Reading the interface between a minibinder and a YceI-like protein

The target is a lipid/polyisoprenoid-binding YceI-like domain-containing protein from Nonlabens, or possibly one domain of it.

Target sequence: MKNLTLLITVTLFLLVNLQRERFLTRTGQVQFNASVPSFEPVEAINNNATIVLDVKSGELAALVLLRGFKFPIALMEEHFNENYVESDTYPKAVLKGTLAEFSSTALDDALLHEYTFNGTIELHGKKELLEFPVNLIQSGEQVKLTANFTLLPERFNIEIPSIVSNKIADEINVSVNAVLEKR

The starting design is a 70-residue minibinder: SRPRRKWSKREQEDSLLRMEMLLELIREAMQRVIDNGGNDDETIGFIEGLSDVFMEYYQEYYENVILFQL

The two are predicted to dock like this:
Amino acid sequence: MKNLTLLITVTLFLLVNLQRERFLTRTGQVQFNASVPSFEPVEAINNNATIVLDVKSGELAALVLLRGFKFPIALMEEHFNENYVESDTYPKAVLKGTLAEFSSTALDDALLHEYTFNGTIELHGKKELLEFPVNLIQSGEQVKLTANFTLLPERFNIEIPSIVSNKIADEINVSVNAVLEKR
Amino acid sequence: SRPRRKWSKREQEDSLLRMEMLLELIREAMQRVIDNGGNDDETIGFIEGLSDVFMEYYQEYYENVILFQL
């Protein structure tokens, strides 16, 4: 109780002193695909990613709850959560880093700009380095963010049993699509 | 704004996990500001963004959990 009250008080003080120079959303879309041609699709969508971009620093964070990924095949969704990512034990994926050479004034031209993301992702209790391009285009008070990158489940101690390894790709294609609001 | 409703236990836990994630990021960023002698306006801006999202999640939690507990 007292710790929660103190935390709320500190947070409110910071917000009162704030200037709105950031783009964020709580409804970012993250898709992944591990399909192998000629087999059932292995794909999922999460529409509740939290994404924060600081306009001055180019710092970027993305947060997802793994149980929010929806699969067309319910048994695949159950196996994803119980056997692969173990979402009861490791409920979240966290991406954090920076966009190299980011400039918010460059976005004023309303054209597509590409920045290199450098940072880490934490998944299944493992933290790994990532580098990939991020595309931004500003339209009014919104920035559309898109990115595509790959993950290797083995780097996160996520094992694909040999009996199904020919039906699930060993590289996971991740797509991020979000509309960030200026706040 | 969305209508209030009593959240399920899973919805409550998910919201708490998102707030916890944001607090850990805020704490890490605040440590960077301290390590840089307090002169890190860019990191302070990032903390402000994380705090804004935290307050959005907290307001939702307050409206859909705390208010229903009397």
């Amino acid at each position: 109780m007292k710790n929660l009250t103190l935390l709320i008080t500190v947070t409110l003080f910071l917000l009162v002193n704030l200037q709105r120079e950031r783009f964020l959303t709580r409804t970012g879309q993250v898709q992944f695909n591990a399909s192998v041609p000629s087999f059932e699709p292995v794909e999922a969508i999460n529409n509740n990613a939290t994404i924060v971009l600081d306009v001055k620093s180019g710092e970027l964070a993305a947060l997802v709850l793994l149980r929010g990924f929806k699969f067309p095949i319910a048994l695949m969704e159950e196996h994803f959560n119980e056997n692969y990512v173990e979402s009861d034990t490791y409920p979240k994926a966290v991406l954090k880093g920076t966009l190299a050479e980011f400039s918010s004034t460059a976005l004023d031209d309303a054209l597509l700009h590409e920045y290199t993301f450098n940072g880490t992702i934490e998944l299944h209790g493992k933290k790994e380095l990532l580098e990939f391009p991020v595309n931004l285009i500003q339209s009014g008070e919104q920035v559309k963010l898109t990115a595509n990158f790959t993950l290797l489940p083995e780097r996160f101690n996520i094992e694909i049993p040999s009996i199904v390894s020919n039906k699930i790709a060993d590289e996971i294609n991740v797509s991020v699509n979000a509309v960030l609001e200026k706040r | 704004s969305r209508p209030r409703r009593k959240w399920s236990k899973r919805e409550q836990e998910d919201s708490l996990l998102r707030m916890e994630m944001l607090l850990e990021l805020i704490r890490e960023a605040m440590q960077r500001v301290i390590d840089n002698g307090g002169n890190d306006d860019e990191t302070i801006g990032f903390i402000e963004g994380l705090s804004d999202v935290f307050m959005e999640y907290y307001q939702e939690y307050y409206e859909n959990v705390i208010l229903f507990q009397l």

The site lies largely on the target's strands, where hydrophobic L24, V52, A61, L63 and L65 are accompanied by charged residues such as R22, E59 and K96, with R26 in an adjoining loop. The binder meets this surface with two helices.

All structures and binding outcomes here are computer predictions, not measurements. Each round alters the incumbent, meaning the best design so far, and is judged against it.

Round 1. E28V replaces a helix 1 glutamate that forms a salt bridge with target K96. Against the incumbent, it likely loses on binding by a wide margin. The variant cannot be placed reliably, so its contacts are unknown. Valine cannot pair with lysine and is a poorer helix former, and either may matter.

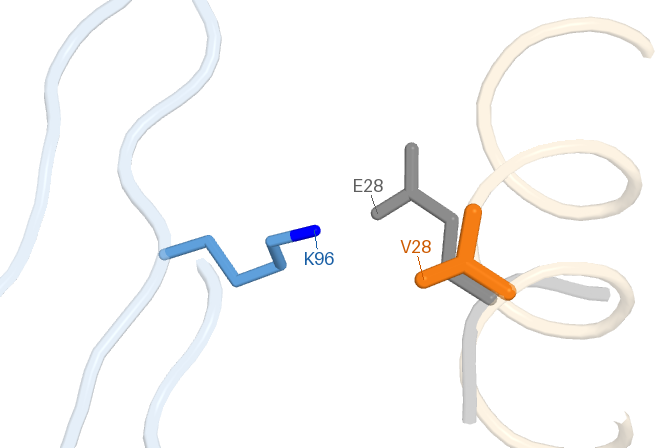
E28V beside target K96, with the old side chain gray, the new one orange and target residues blue. Here and below, any dashes link polar atoms that lie close in one sampled model; the text goes by what most predictions agree on, which may be fewer bonds.

Round 2. L50W enlarges a helix 2 leucine that rests on target V52. With this change, the binder is predicted to hold the target far less firmly. No trustworthy bound arrangement emerges, perhaps because the indole ring is too large for the space leucine fills.

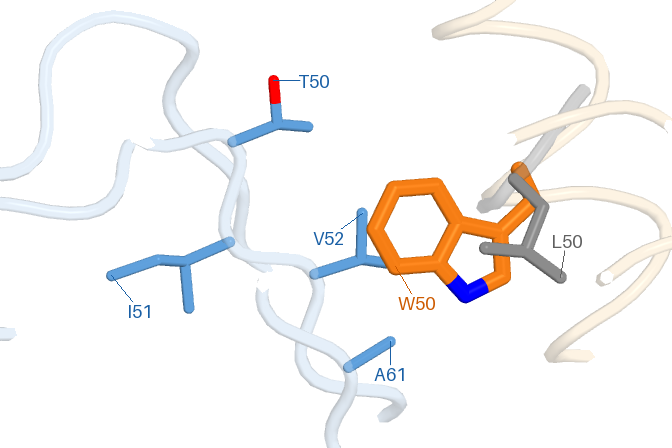
L50W, laid onto the earlier design's pose, with target T50, I51, V52 and A61.

Round 3. Consider E60N, which takes the charge from a helix 2 residue paired with target R26. It is expected to worsen binding greatly. The geometry of the complex becomes uncertain, but a shorter, neutral amide is plausibly a poor substitute in that salt bridge.

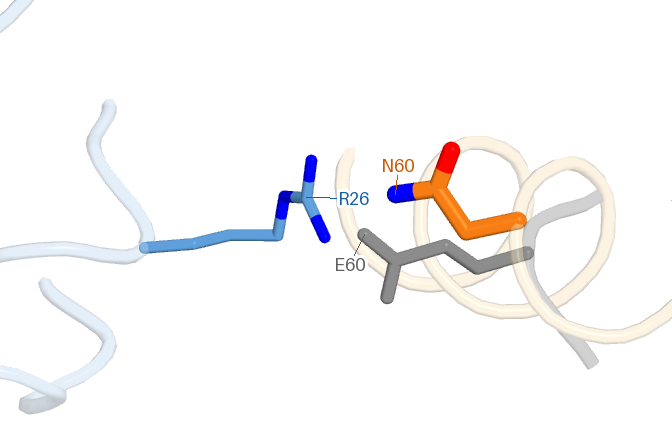
E60N beside target R26.

Round 4. E28D shortens the helix 1 acid that pairs with target K96. Little effect on affinity is expected, and the starting design remains the incumbent. Aspartate still makes the salt bridge, which suggests that charge matters more here than exact reach.

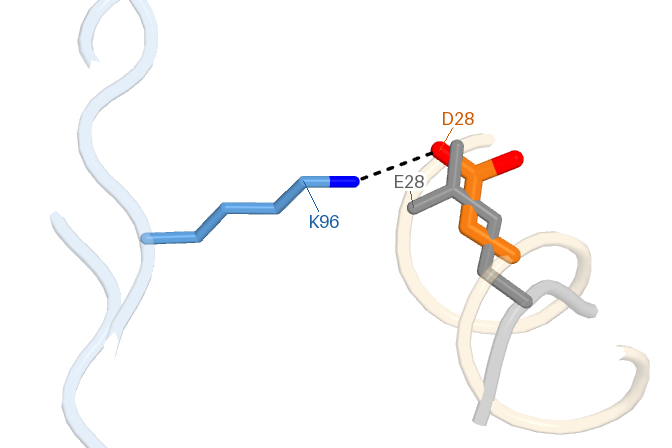
E28D beside target K96.

Round 5. E48Q neutralizes a helix 2 glutamate that forms a salt bridge with target R22. It likely wins on binding and becomes the incumbent. Glutamine lies against target R22 and hydrogen bonds both to it and to the backbone of target R20, while binder V53 gains contact with target T50. An amide can donate hydrogen bonds as well as accept them, which may suit this mix of backbone and side chain.

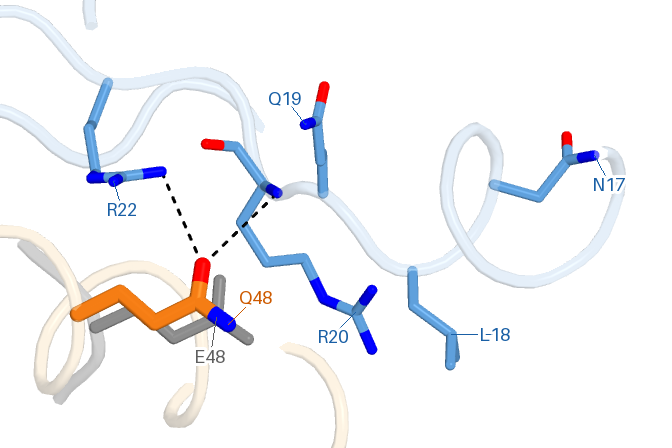
E48Q with target N17, L18, Q19, R20 and R22.

Round 6. E28K reverses the charge of the helix 1 partner of target K96. With it, the modelled binder holds the target less firmly. The lysine sits near the like charge of target K127, binder E24 loses a salt bridge to target K92, and binder V53 leaves target T50. All three substitutions at this position fit a preference for an acid, though charge alone does not explain why valine costs more than lysine.

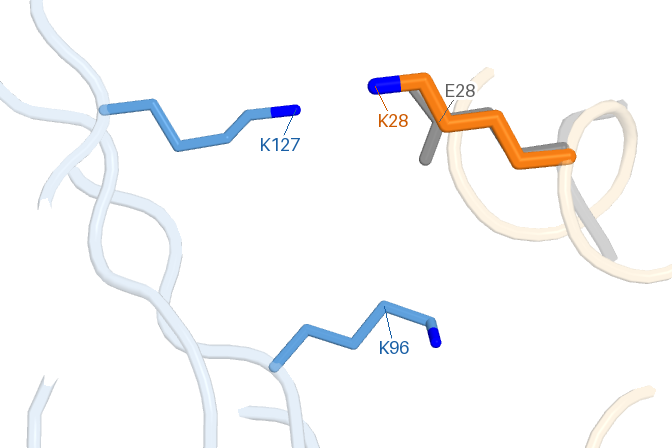
E28K with target K96 and K127.

Round 7. Consider L17H, at a helix 1 leucine touching target L65 and P91. It is predicted to worsen binding sharply. Histidine touches the same residues, so the contacts do not explain the drop. Its polar ring may simply be a poor match for this nonpolar patch.

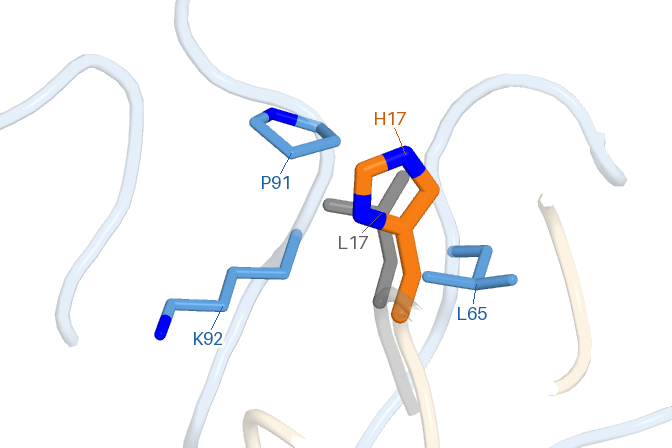
L17H with target L65, P91 and K92.

Round 8. L22V trims a helix 1 leucine that sits against target L63. The computed effect on affinity is strongly detrimental. Valine hardly reaches that residue, and binder R18 loses its hydrogen bond to the backbone of target N48. Leucine's length probably helps seat this stretch of helix.

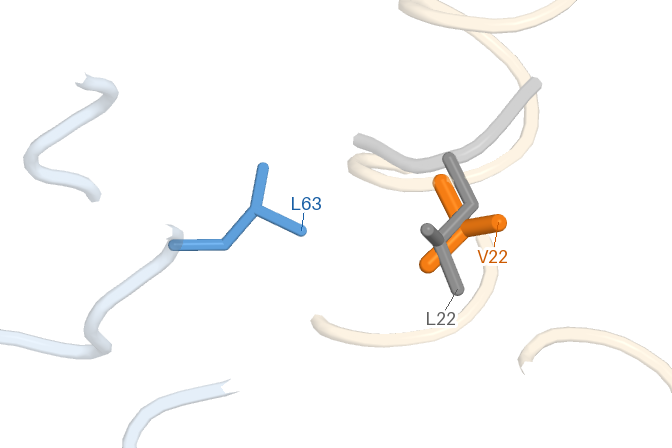
L22V beside target L63.

Round 9. E56N replaces a helix 2 glutamate that lies along target R26 and forms salt bridges with it and target R183. Against the incumbent, it likely loses heavily on binding. Asparagine only grazes R26, and both bridges disappear. Binder L25 gains contact with target V94, while binder V53 loses target T50. The missing charge pairs are the most plausible cause.

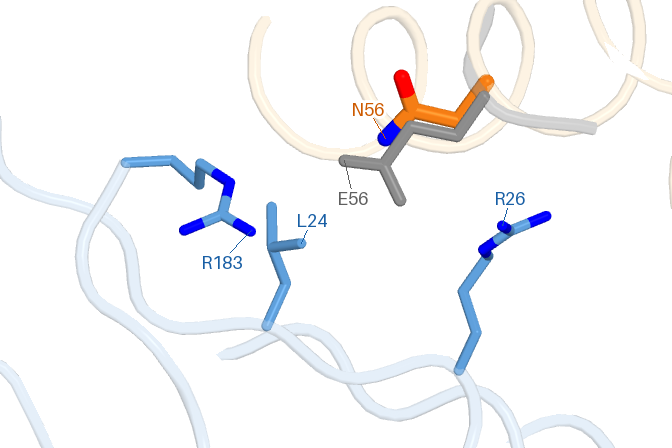
E56N with target L24, R26 and R183.

Round 10. D14L+D41E alters a helix 1 aspartate touching target L65 and a loop aspartate paired with target R20. With both changes, the binder is expected to hold the target much less firmly. There is no dependable structure to inspect, and neither change is tested alone, so the loss cannot be assigned to either.

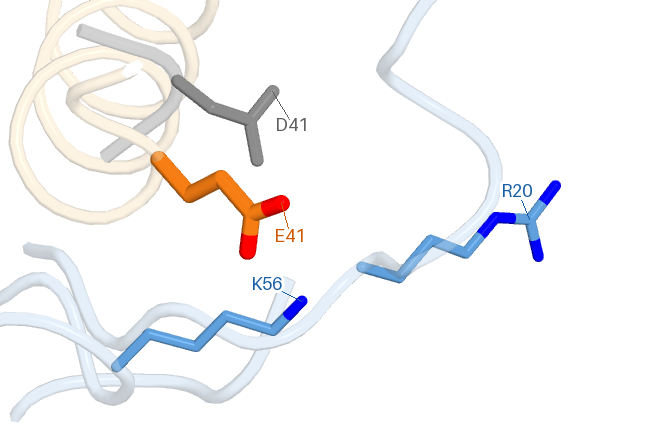
D41E with target R20 and K56.

Round 11. Consider V53A, which shrinks a helix 2 valine in contact with target L24, R26 and T50. It is predicted to improve binding and joins E48Q in the incumbent. Alanine only brushes target L24, T50 and V52, but binder D52 now rests against target R183. The smaller residue may let the helix settle better, and alanine also favors helical structure.

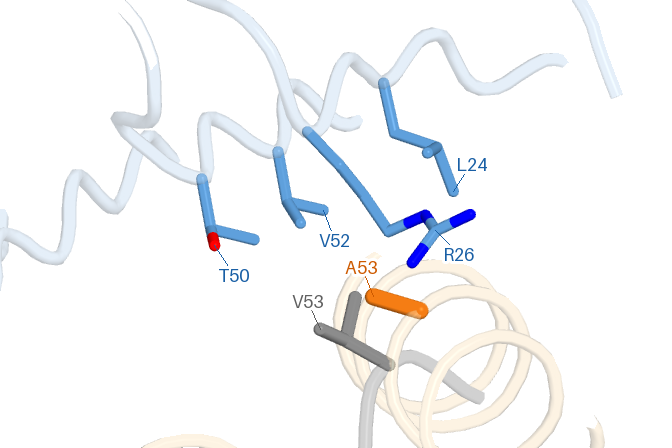
V53A with target L24, R26, T50 and V52.

Round 12. R10E+M21Y makes two changes in helix 1. Binder R10 lies against target R67, despite their like charges, and hydrogen bonds to its backbone, while binder M21 touches target L63, L65 and K92. The expected effect on affinity is detrimental. Glutamate scarcely meets R67, whereas tyrosine keeps methionine's partners. Binder L17 loses target P91, and binder L22 and L25 lose target L63, although binder R18, E42 and Y57 gain contacts. Disturbed hydrophobic packing may be responsible, but the two changes cannot be separated.

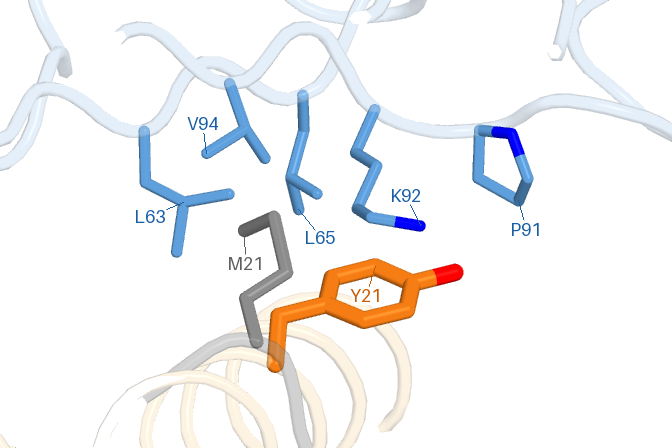
M21Y with target L63, L65, P91, K92 and V94.

Round 13. D52E lengthens a helix 2 aspartate that pairs with target R22 and touches target L24 and R183. Against the incumbent, it likely loses on binding. Glutamate keeps the latter contacts but drops the salt bridge, and binder D41 loses its bridges to target R20 and K56. Since the charge is unchanged, side-chain length appears to matter here.

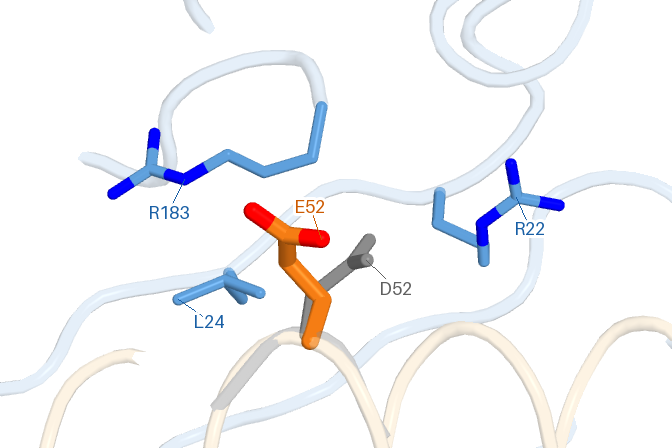
D52E with target R22, L24 and R183.

Round 14. Q48R replaces the helix 2 glutamine, which in this incumbent touches target R20 and hydrogen bonds to target R22 and the backbone of target N17. With arginine, the predicted hold on the target is far weaker. It still touches R22 but brings positive charge close to R20. Binder D41 loses both salt bridges, and binder R10 no longer rests on target R67. Repulsion is a reasonable explanation, and of the three residues tried here, the neutral amide fares best.

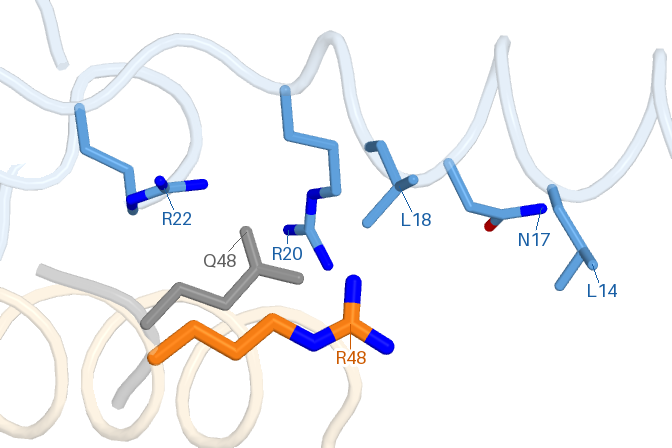
Q48R with target L14, N17, L18, R20 and R22.

Round 15. Consider L23S+D40A, at helix 1 and loop positions that have no consistent contact with the target. The pair is expected to improve binding and is carried forward. Serine still has no regular partner, alanine just skims target F13, and binder E42 loses a backbone hydrogen bond to target S57. These contacts do not account for the gain, and neither change can take the credit alone.

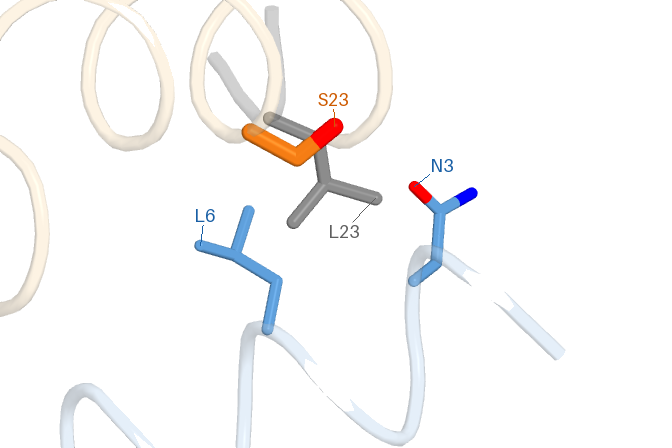
L23S with target N3 and L6.

The best design overall carries L23S+D40A+E48Q+V53A and is predicted to bind far better than the start, with a confidently modelled interface.

Its sequence: SRPRRKWSKREQEDSLLRMEMLSELIREAMQRVIDNGGNADETIGFIQGLSDAFMEYYQEYYENVILFQL

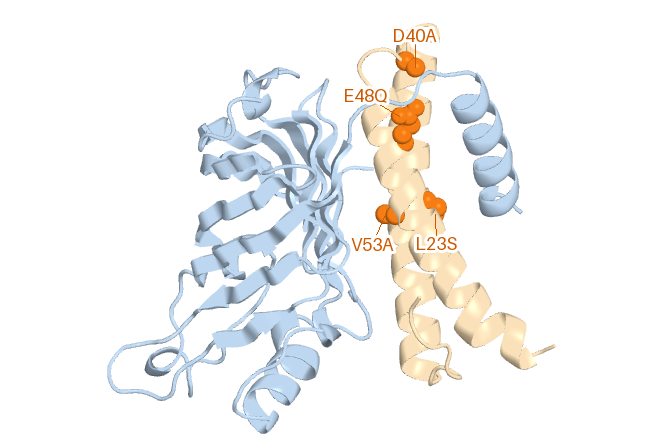
The whole final complex, with the target pale blue, the binder pale orange and side chains that differ from the start as orange spheres.

The predictions favor a binder with closely fitted nonpolar side chains over the target's strands. On helix 1, L17, M21, L22 and L25 cover the patch around target L63, L65 and P91. On helix 2, F46 and L50 meet target V52, although F46, like L25, is never varied. Leucine is preferred to the alternatives tried at binder positions 17, 22 and 50, and alanine to valine at 53.

Around that core, the predictions favor acids facing the target's basic residues: glutamate or aspartate at binder position 28 for target K96, aspartate at 52 for target R22, and glutamates at 56 and 60 for target R26, with 56 also reaching target R183. Binder position 48 does best with neutral glutamine, which can hydrogen bond to the target's loop backbone, and binder S23 and A40 are supported only as a pair. The changes to avoid are positive charge at 28 or 48, loss of the acids at 28, 56 or 60, a longer acid at 52, and polar, shortened or oversized replacements for the leucines at 17, 22 and 50, respectively.